Client: How can an antibody grip a surface that mixes charged side chains, which are costly to pull out of water, with small nonpolar patches? That is the problem on my target, a CopG family ribbon-helix-helix protein from Desulfolutivibrio.

The target sequence is: MNAYPALFERNEKGGFVVSFPDLPGCFTEGDTEVEAMTMAVDAMDGYLGLLRSNGEDVPVPSPLSGVAVPPGGFLALVPVPGNDPEPIPVRISVSINQKLLTDIDRRAKREGMTRSGFLAAGARQLLRQLQE

My starting Fv is: VH: EVQLQESGPSLVKPSQTLSLTCSVTGDSIEGWILSWIRKFPGNKLEYMGYIEDDDPTTYHPSLKSRISITRDTSKNQYYLQLNSVTTEDTATYYCARGNLEYWGQGTSVTVSS VL: DIVLTQSPATLSVTPGDSVSLSCRASQSVSDEVHWYQQKSHESPRLLIKYATQSMSGIPSRFSGSGSGTDFTLSINSVETEDFGMYFCQQVRSFPYTFGGGTKLEIK

The two are predicted to dock like this:
């Protein structure tokens, strides 16, 4: 199981801001430790997914012992989703406007994705947006 | 890090079937276009075909009668099968993903008696 | 099938020179051309997708231009690590095809 160290720091509202020493620009926050961890998993998953879609290598995780902790903060290992065996895909039937489906297929191919890959990526993005 | 690795025989006799495996680590094969490319002696590259998720495969017309590309999501692998090979099929074979931003290291296959 | 003609076949240069590699398509392929580098004993490496979009991690001295039938890969101030083969590929119309390559070598 791969995991990245994340720095959890209290904010002025009593919640937490999370940053990843190995993943520049990957930030999130939560009102409780549990929420902050949940948001950290989601933020990290999205960050790594973007790197992969761009053909970039993902950074090697730093050991916890190598990361400085400011006063009042703490470190935790945030597990990479999907280090376990991938869930089995499920076949479904949907109805989609024919013109929209044509646009989906054309754009998916341009991005090197399948129809299912494009739809899943879009759904993940919308799910992340609605949680904010 | 996403890595692709070809495996299979380096020597195949004429009229036999060439079977190659692409093993993928660091990401799922789900949702990506999965390709096979070969490079002939003399630096000529040929895009052999690709497979999408459960959609029909697409094959180079010159190979259509004897090529098969398949995948196994549970093993995170996909495969090339080329039937009835001749010496003209001698090449380095590559697997690649997406817009070909990730390539395997290539495997050299010689078709010879 | 769409034929891609790369020129020159060989380009001999001194490190520090700036060069342009040409790829011409037998019919319009819009912006649907990719550029690859292949060094000896290595796999092809995608440098530029869709004529102009540099991949992450590609040095800024590489750039792509063109549309329609005429495409160019430019290398500003060639470095010793840049020597090798360069291929263009069209992805407009299946079967997707590659150019014959340009060998960039030290003078």
């Amino acid at each position: 199981m791969n995991a990245y160290p994340a720095l959890f720091e209290r904010n002025e509202k009593g919640g937490f801001v999370v940053s990843f020493p190995d993943l520049p620009g990957c930030f999130t926050e939560g009102d409780t430790e549990v929420e902050a961890m949940t948001m950290a998993v989601d933020a990290m998953d999205g960050y790594l997914g973007l790197l992969r879609s761009n053909g970039e290598d993902v950074p090697v995780p730093s050991p916890l012992s190598g990361v400085a902790v400011p006063p009042g903060g703490f470190l935790a290992l945030v597990p990479v989703p999907g280090n376990d065996p991938e869930p089995i895909p499920v076949r479904i039937s949907v109805s989609i406007n024919q013109k929209l489906l044509t646009d989906i297929d054309r754009r998916a191919k341009r991005e090197g994705m399948t129809r299912s890959g494009f739809l899943a990526a879009g759904a993940r993005q919308l799910l992340r947006q609605l949680q904010e | 890090e996403v890595q692709l690795q070809e495996s299979g025989p380096s020597l195949v006799k004429p009229s036999q079937t060439l079977s190659l495996t692409c093993s993928v680590t660091g990401d799922s094969i789900e949702g990506w276009i999965l390709s096979w490319i070969r490079k002939f002696p003399g630096n000529k590259l040929e895009y052999m075909g690709y497979i999408e998720d459960d959609d029909p495969t697409t094959y180079h017309p010159s190979l259509k009668s004897r090529i098969s590309i398949t995948r196994d999501t549970s093993k995170n692998q996909y495969y090339l099968q080329l039937n009835s090979v001749t010496t003209e099929d001698t090449a380095t074979y590559y697997c690649a993903r997406g817009n070909l931003e990730y390539w395997g290291q290539g495997t050299s296959v010689t078709v010879s008696s | 099938d769409i034929v891609l003609t790369q020129s020159p076949a060989t380009l001999s240069v001194t490190p520090g020179d700036s060069v342009s590699l040409s790829c011409r398509a037998s019919q319009s392929v819009s912006d649907e051309v990719h550029w690859y580098q292949q060094k000896s004993h290595e796999s092809p490496r995608l440098l530029i997708k869709y004529a102009t979009q540099s991949m992450s991690g590609i040095p800024s001295r590489f750039s792509g231009s063109g549309s329609g039938t005429d495409f160019t890969l430019s290398i500003n101030s060639v470095e010793t690590e840049d020597f090798g083969m360069y291929f263009c590929q069209q992805v407009r119309s299946f079967p997707y095809t590659f150019g014959g390559g340009t060998k960039l070598e030290i003078k």

Consultant: The site spans helices and loops, including the stretch from K109 to T114. Heavy and light chain residues carry H: and L:, target residues have no prefix, and numbering is sequential along each chain. All structures here, and all verdicts on whether binding rises, falls or holds, come from computation rather than measurement. Each candidate is compared with the template, the best design so far.

Client: What does H:G31Y do in CDR-H1? The glycine only makes a backbone-to-backbone hydrogen bond with T114.

Consultant: It is predicted to bind better and becomes the template. Tyrosine keeps that bond, adds another to T114, packs against S116, G117 and A120, and hydrogen-bonds to R124. The pose shifts, so H:E30 bonds to T114 while H:D53 lets go. Those small helical residues probably leave room for a ring whose hydroxyl can reach the arginine.

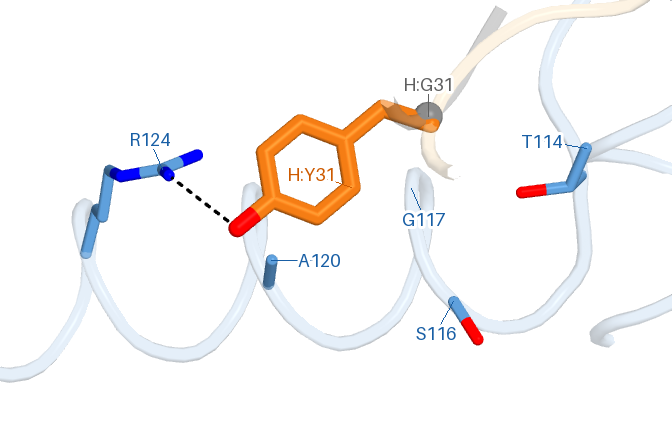
H:G31Y beside T114, S116, G117, A120 and R124, with the old side chain gray, the new one orange and target residues blue. The close-ups each come from a single predicted structure, whose polar contacts are dashed; the text follows the consensus of the predictions, so the two can differ.

Client: And H:Y50H+L:D31T? H:Y50 hydrogen-bonds to K109, and L:D31 forms a salt bridge with R110.

Consultant: Predicted affinity decreases. Neither replacement holds a steady contact, and the H:E30 bond to T114 and H:I33 packing on K109 also disappear. Leaving two positive side chains without these partners is the likely cost, though the mutations' shares cannot be separated.

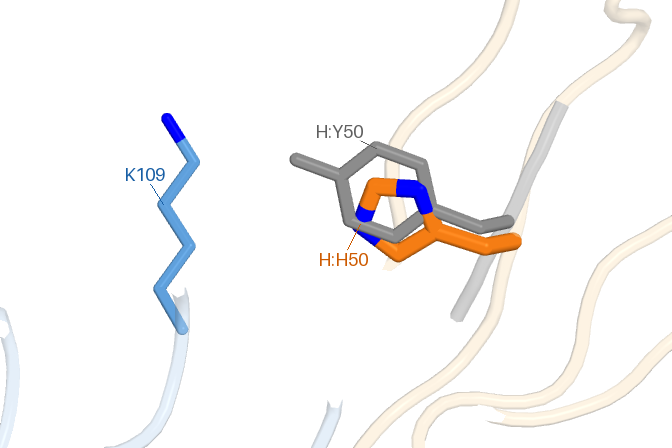
H:Y50H near target K109.

Client: H:G98 in CDR-H3 only grazes G112. What about H:G98L?

Consultant: The modelled interaction gets much weaker, and no reliable pose emerges. There may be no space for leucine so near the target loop, or CDR-H3 may need glycine's flexibility. Without a pose, both are guesses.

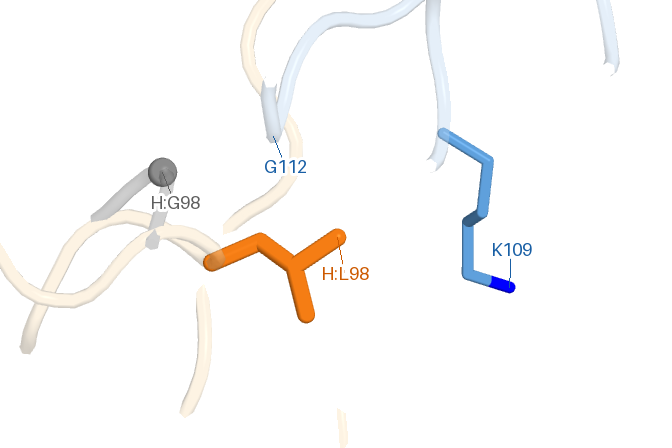
H:G98L overlaid on the template's pose, with K109 and G112.

Client: How does H:I33E+L:D31V fare? H:I33 lies against K109, G112 and M113 and bonds backbone to backbone with G112, while L:D31 pairs with R110.

Consultant: This candidate is predicted to bind worse. Glutamate keeps the G112 bond and gains a salt bridge to K109, but loses M113, and valine abandons R110. The new ion pair apparently cannot repay both losses.

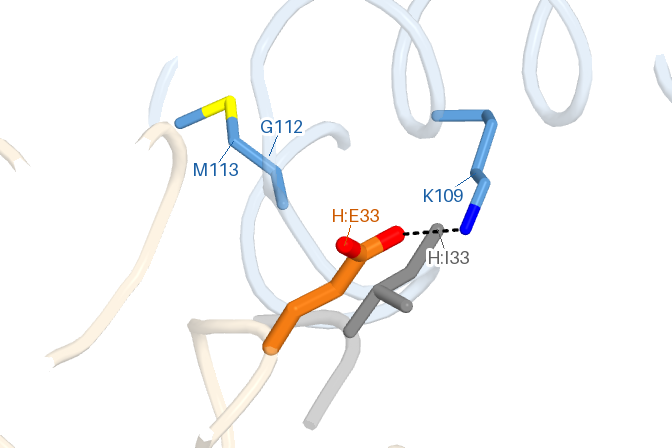
H:I33E with K109, G112 and M113.

Client: Consider H:Y31H+H:N99S. The tyrosine spans T114 to R124, and H:N99 hydrogen-bonds to the R110 backbone.

Consultant: The modelled interaction weakens. Serine bonds to the backbones of R110 and G112, but histidine retains only G117 and the backbone pairing with T114. H:E30 also loses T114, and H:I33 and H:Y50 lose K109. I suspect the shorter ring, although serine could contribute.

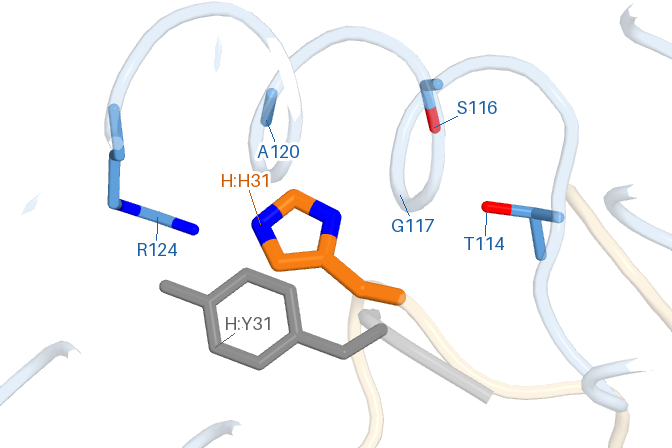
H:Y31H with T114, S116, G117, A120 and R124, the template overlaid on the candidate's pose.

Client: What about H:Y31V+H:G98T, replacing that same tyrosine and the glycine that brushes G112?

Consultant: Predicted affinity drops sharply, with no trustworthy pose. Valine is probably too short to cover the helix, and threonine may disturb the glycine site as leucine seems to. Either could be responsible.

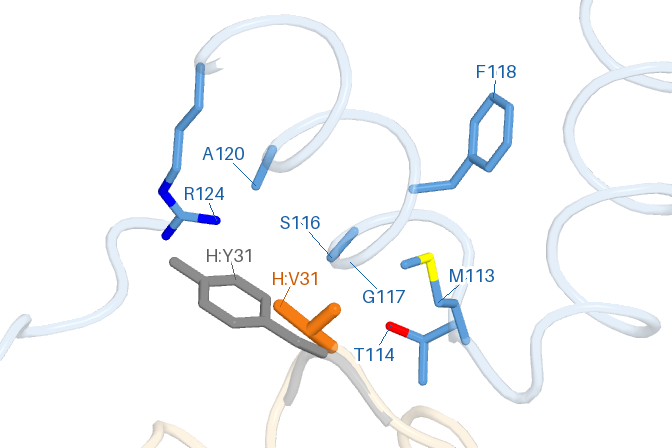
H:Y31V overlaid on the template's pose, with target residues including T114, G117, A120 and R124.

Client: And H:Y31E+H:W32Y+H:D54Y? Besides the tyrosine's helix contacts, H:W32 rests on G112 and M113, and H:D54 has a salt bridge with R91.

Consultant: Predicted binding is about the same, so the template stays. H:E31 keeps both T114 bonds, touches G117 and forms a salt bridge with R124. H:Y32 holds M113 alone, H:Y54 trades R91 for packing on D105 and R115, and H:D53 gains T114 and R115. Gains plausibly offset losses, so this does not show that glutamate alone equals tyrosine.

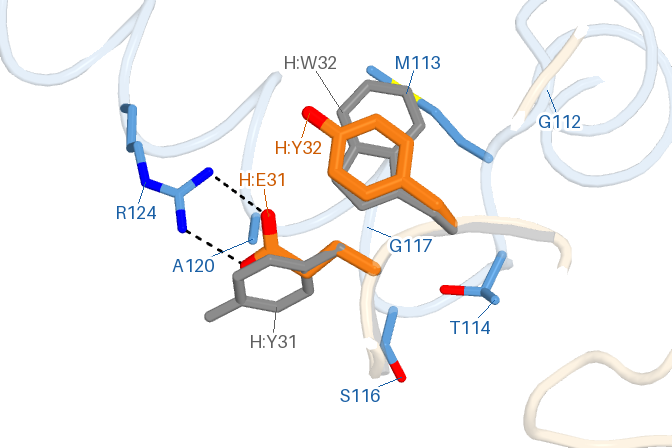
H:Y31E+H:W32Y with target residues including G112, M113, T114 and R124.

Client: What happens with H:E30I+H:L100Q+L:F94D? H:E30 sits against P89 and has a backbone hydrogen bond with T114; the other two make no lasting target contact.

Consultant: The modelled interaction gets stronger, and all three mutations enter the template. Isoleucine keeps both contacts, H:Q100 and L:D94 remain uninvolved, and H:Y31 loses S116. A hydrocarbon side chain may suit proline's ring better than a carboxylate does, but the contacts don't explain the gain, and no single mutation can take the credit.

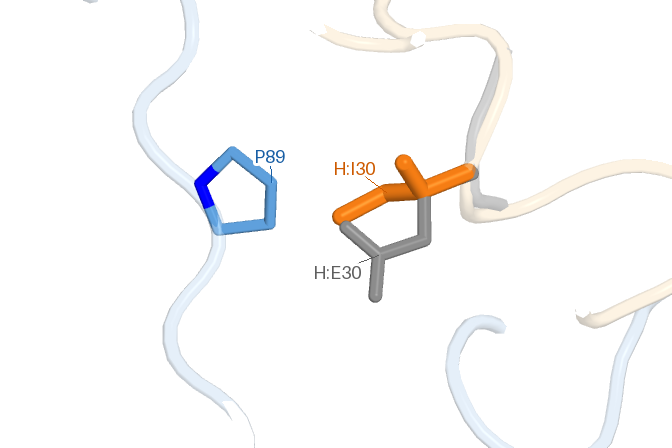
H:E30I beside P89, the earlier template overlaid on the candidate's pose.

Client: What does H:Y31G do here, where the tyrosine bonds to T114 and covers G117 and A120?

Consultant: It is predicted to bind far worse. Glycine keeps only the backbone pairing with T114. The pose moves and H:D53 regains T114, but H:I30 loses it, and H:I33 and H:Y50 lose K109. This lone mutation suggests that the ring both covers the helix and positions its neighbours.

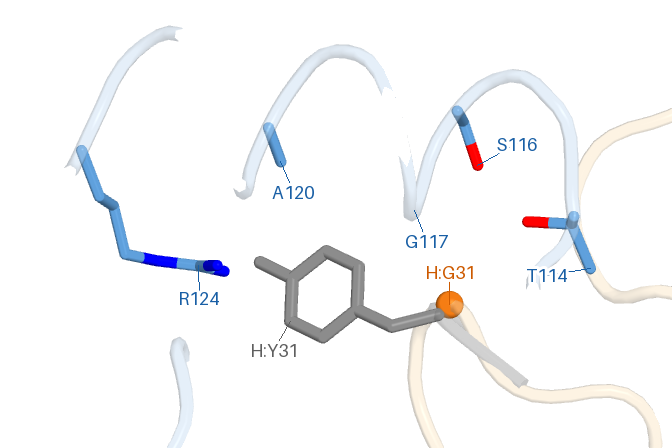
H:Y31G with T114, S116, G117, A120 and R124.

Client: And H:Y31N+H:D55E+H:T57I? Of these, only the tyrosine steadily touches the target, at T114, G117 and A120.

Consultant: Predicted affinity goes down. In a shifted pose, asparagine keeps G117 and the backbone pairing, but loses A120 and the additional T114 bond. The CDR-H2 replacements make no steady contact. Asparagine's short reach is a plausible cause, though it is not isolated.

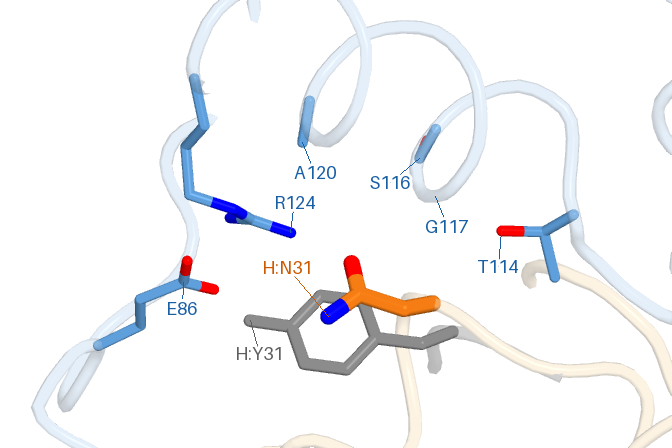
H:Y31N with target residues including T114, G117, A120 and R124.

Client: L:Q53 in CDR-L2 just skims R110. How about L:Q53E?

Consultant: The modelled interaction is essentially unchanged, and the template stays. Glutamate also only skims R110, with no salt bridge. An opposite charge nearby seems to add little unless it actually pairs.

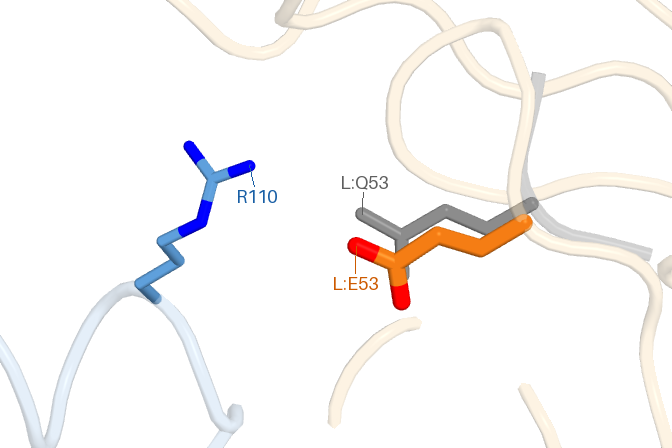
L:Q53E near R110.

Client: What about H:P56D+H:T57A? Neither CDR-H2 residue has a steady target contact.

Consultant: This candidate is predicted to bind better and becomes the template. The pose shifts, yet neither new residue engages the target, so direct contacts offer no explanation. Removing proline might let the loop settle differently, or the added negative charge might suit this basic site.

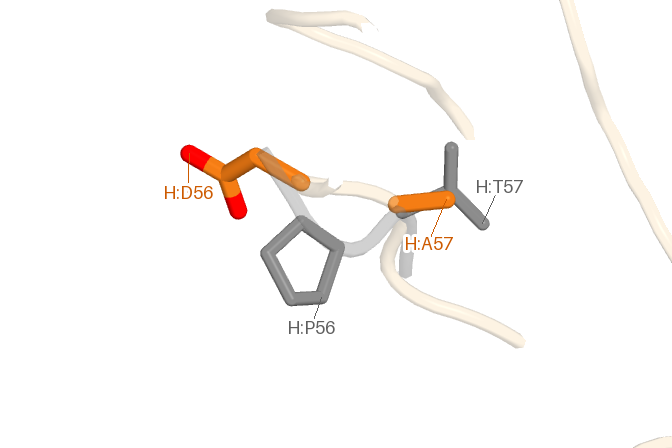
H:P56D+H:T57A, with no target residue close enough to be drawn.

Client: Take H:I30M+H:I33S. H:I30 packs against P89 and H:I33 against K109, G112 and M113, and each makes a backbone hydrogen bond.

Consultant: The modelled interaction gets weaker. The bonds to T114 and G112 survive, but both positions lose their packing. As the pose changes, H:Y31 gains S116 and H:E52 gains T114, while H:Y50 stops packing on K109. Backbone bonds apparently need nonpolar support around them, which serine in particular is too small to give.

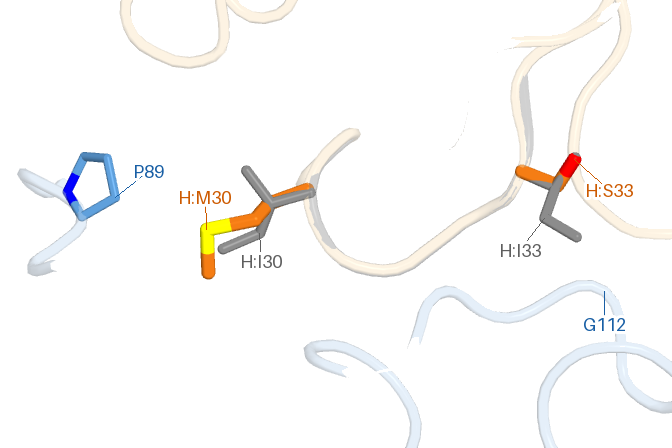
H:I30M+H:I33S with P89 and G112, the template overlaid on the candidate's pose.

Client: And L:K49F? That framework lysine has only glancing contact with E111.

Consultant: Predicted affinity holds about level, so the mutation is not kept. Phenylalanine finds no steady contact, suggesting that the lysine's brush with E111 contributes little.

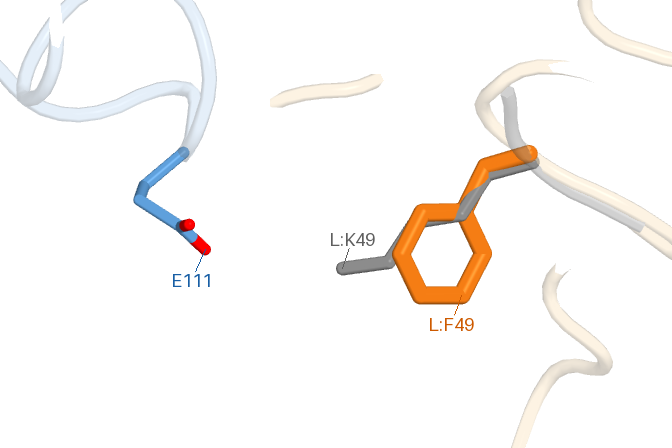
L:K49F near E111.

Client: What does H:I33H do to the spot where isoleucine meets K109, G112 and M113?

Consultant: It is predicted to bind worse. Histidine keeps all of isoleucine's contacts, adds packing on T114 and hydrogen-bonds to the M113 backbone. However, H:Y50 loses both its bond and its packing with K109. The ring may disrupt that pairing, or be costly to bury because it is polar. A residue can gain contacts at its neighbour's expense.

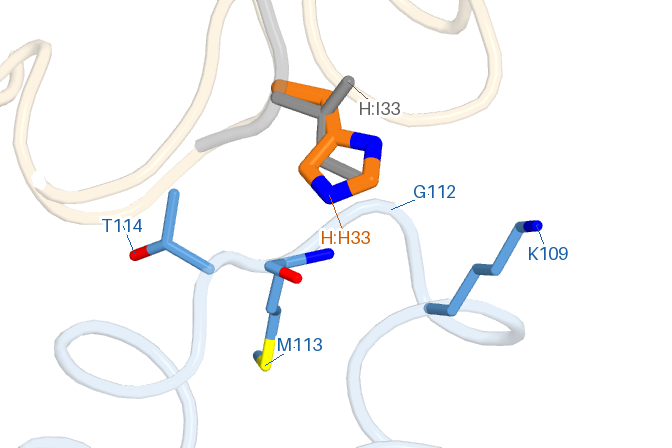
H:I33H with K109, G112, M113 and T114.

Client: How about H:N99D+L:K49M? The asparagine bonds to the R110 backbone, and the lysine grazes E111.

Consultant: Predicted affinity falls. Aspartate loses the bond and merely brushes E111 and G112, while methionine has no steady contact. Since phenylalanine was tolerated in place of L:K49, aspartate is the likelier cause. It cannot donate a hydrogen bond to a backbone carbonyl, and E111 may repel it.

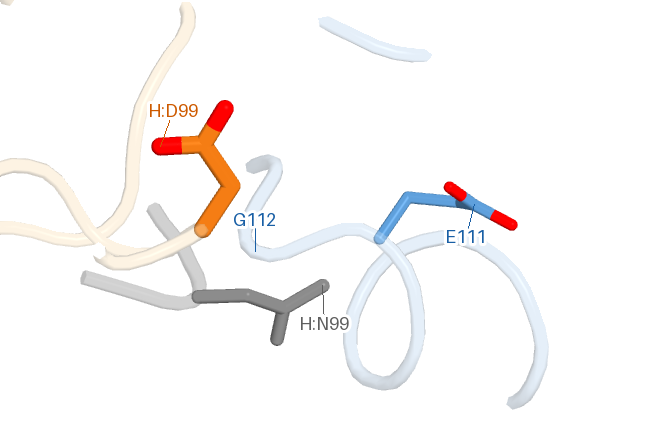
H:N99D with E111 and G112, the template overlaid on the candidate's pose.

Client: H:D54 forms a salt bridge with R91. What about H:D54E?

Consultant: Predicted binding is much the same, and the template stays. Glutamate preserves the bridge, probably because arginine's flexible side chain accommodates either length.

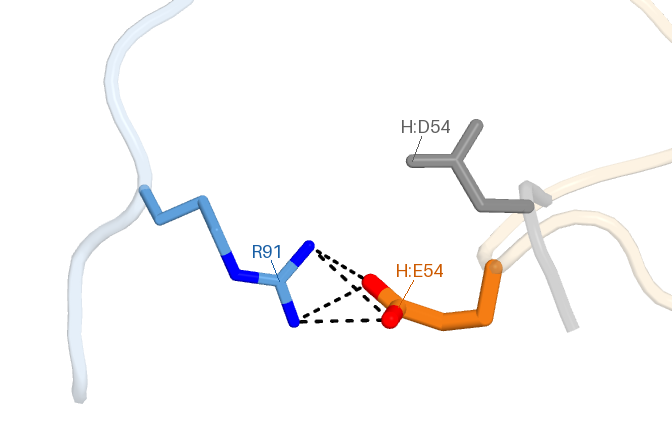
H:D54E with R91.

Client: Which design is best overall?

Consultant: The one carrying H:E30I+H:G31Y+H:P56D+H:T57A+H:L100Q+L:F94D. It is predicted to bind far better than the starting Fv, and its interface is modelled with confidence.

Its sequence is: VH: EVQLQESGPSLVKPSQTLSLTCSVTGDSIIYWILSWIRKFPGNKLEYMGYIEDDDDATYHPSLKSRISITRDTSKNQYYLQLNSVTTEDTATYYCARGNQEYWGQGTSVTVSS VL: DIVLTQSPATLSVTPGDSVSLSCRASQSVSDEVHWYQQKSHESPRLLIKYATQSMSGIPSRFSGSGSGTDFTLSINSVETEDFGMYFCQQVRSDPYTFGGGTKLEIK

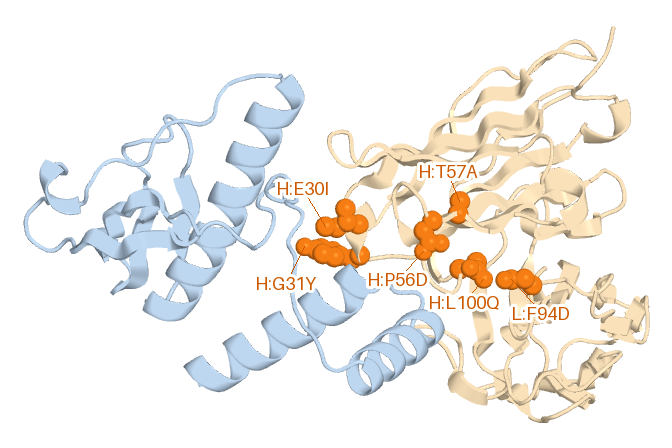
The whole final complex, with the target pale blue, the binder pale orange and side chains that differ from the start as orange spheres.

Client: So what does this target want from a binder?

Consultant: The predictions favor a CDR-H1 that pairs with the target backbone at G112 and T114 and surrounds those bonds with packing. H:Y31 has the clearest support, with a large ring over G117 and A120 and a polar tip at R124. Beside it, nonpolar H:I30 meets P89, aromatic H:W32 covers G112 and M113, and aliphatic H:I33 fits against K109, G112 and M113.

Around that core, the best model gives the basic residues well-placed partners. K109 has H:Y50 and H:E52, R110 has L:D31 and L:Y50, and R91 has H:D53 and H:D54, where glutamate also serves. Framework H:R71 puts a like charge near R91, with untested effect. A neutral hydrogen-bond donor at H:N99 suits the R110 backbone.

The predictions argue against enlarging H:G98, putting a short side chain in place of H:Y31, making H:I33 polar or charged, making H:N99 acidic, or stripping K109 and R110 of their partners, although several of these warnings rest on combined mutations.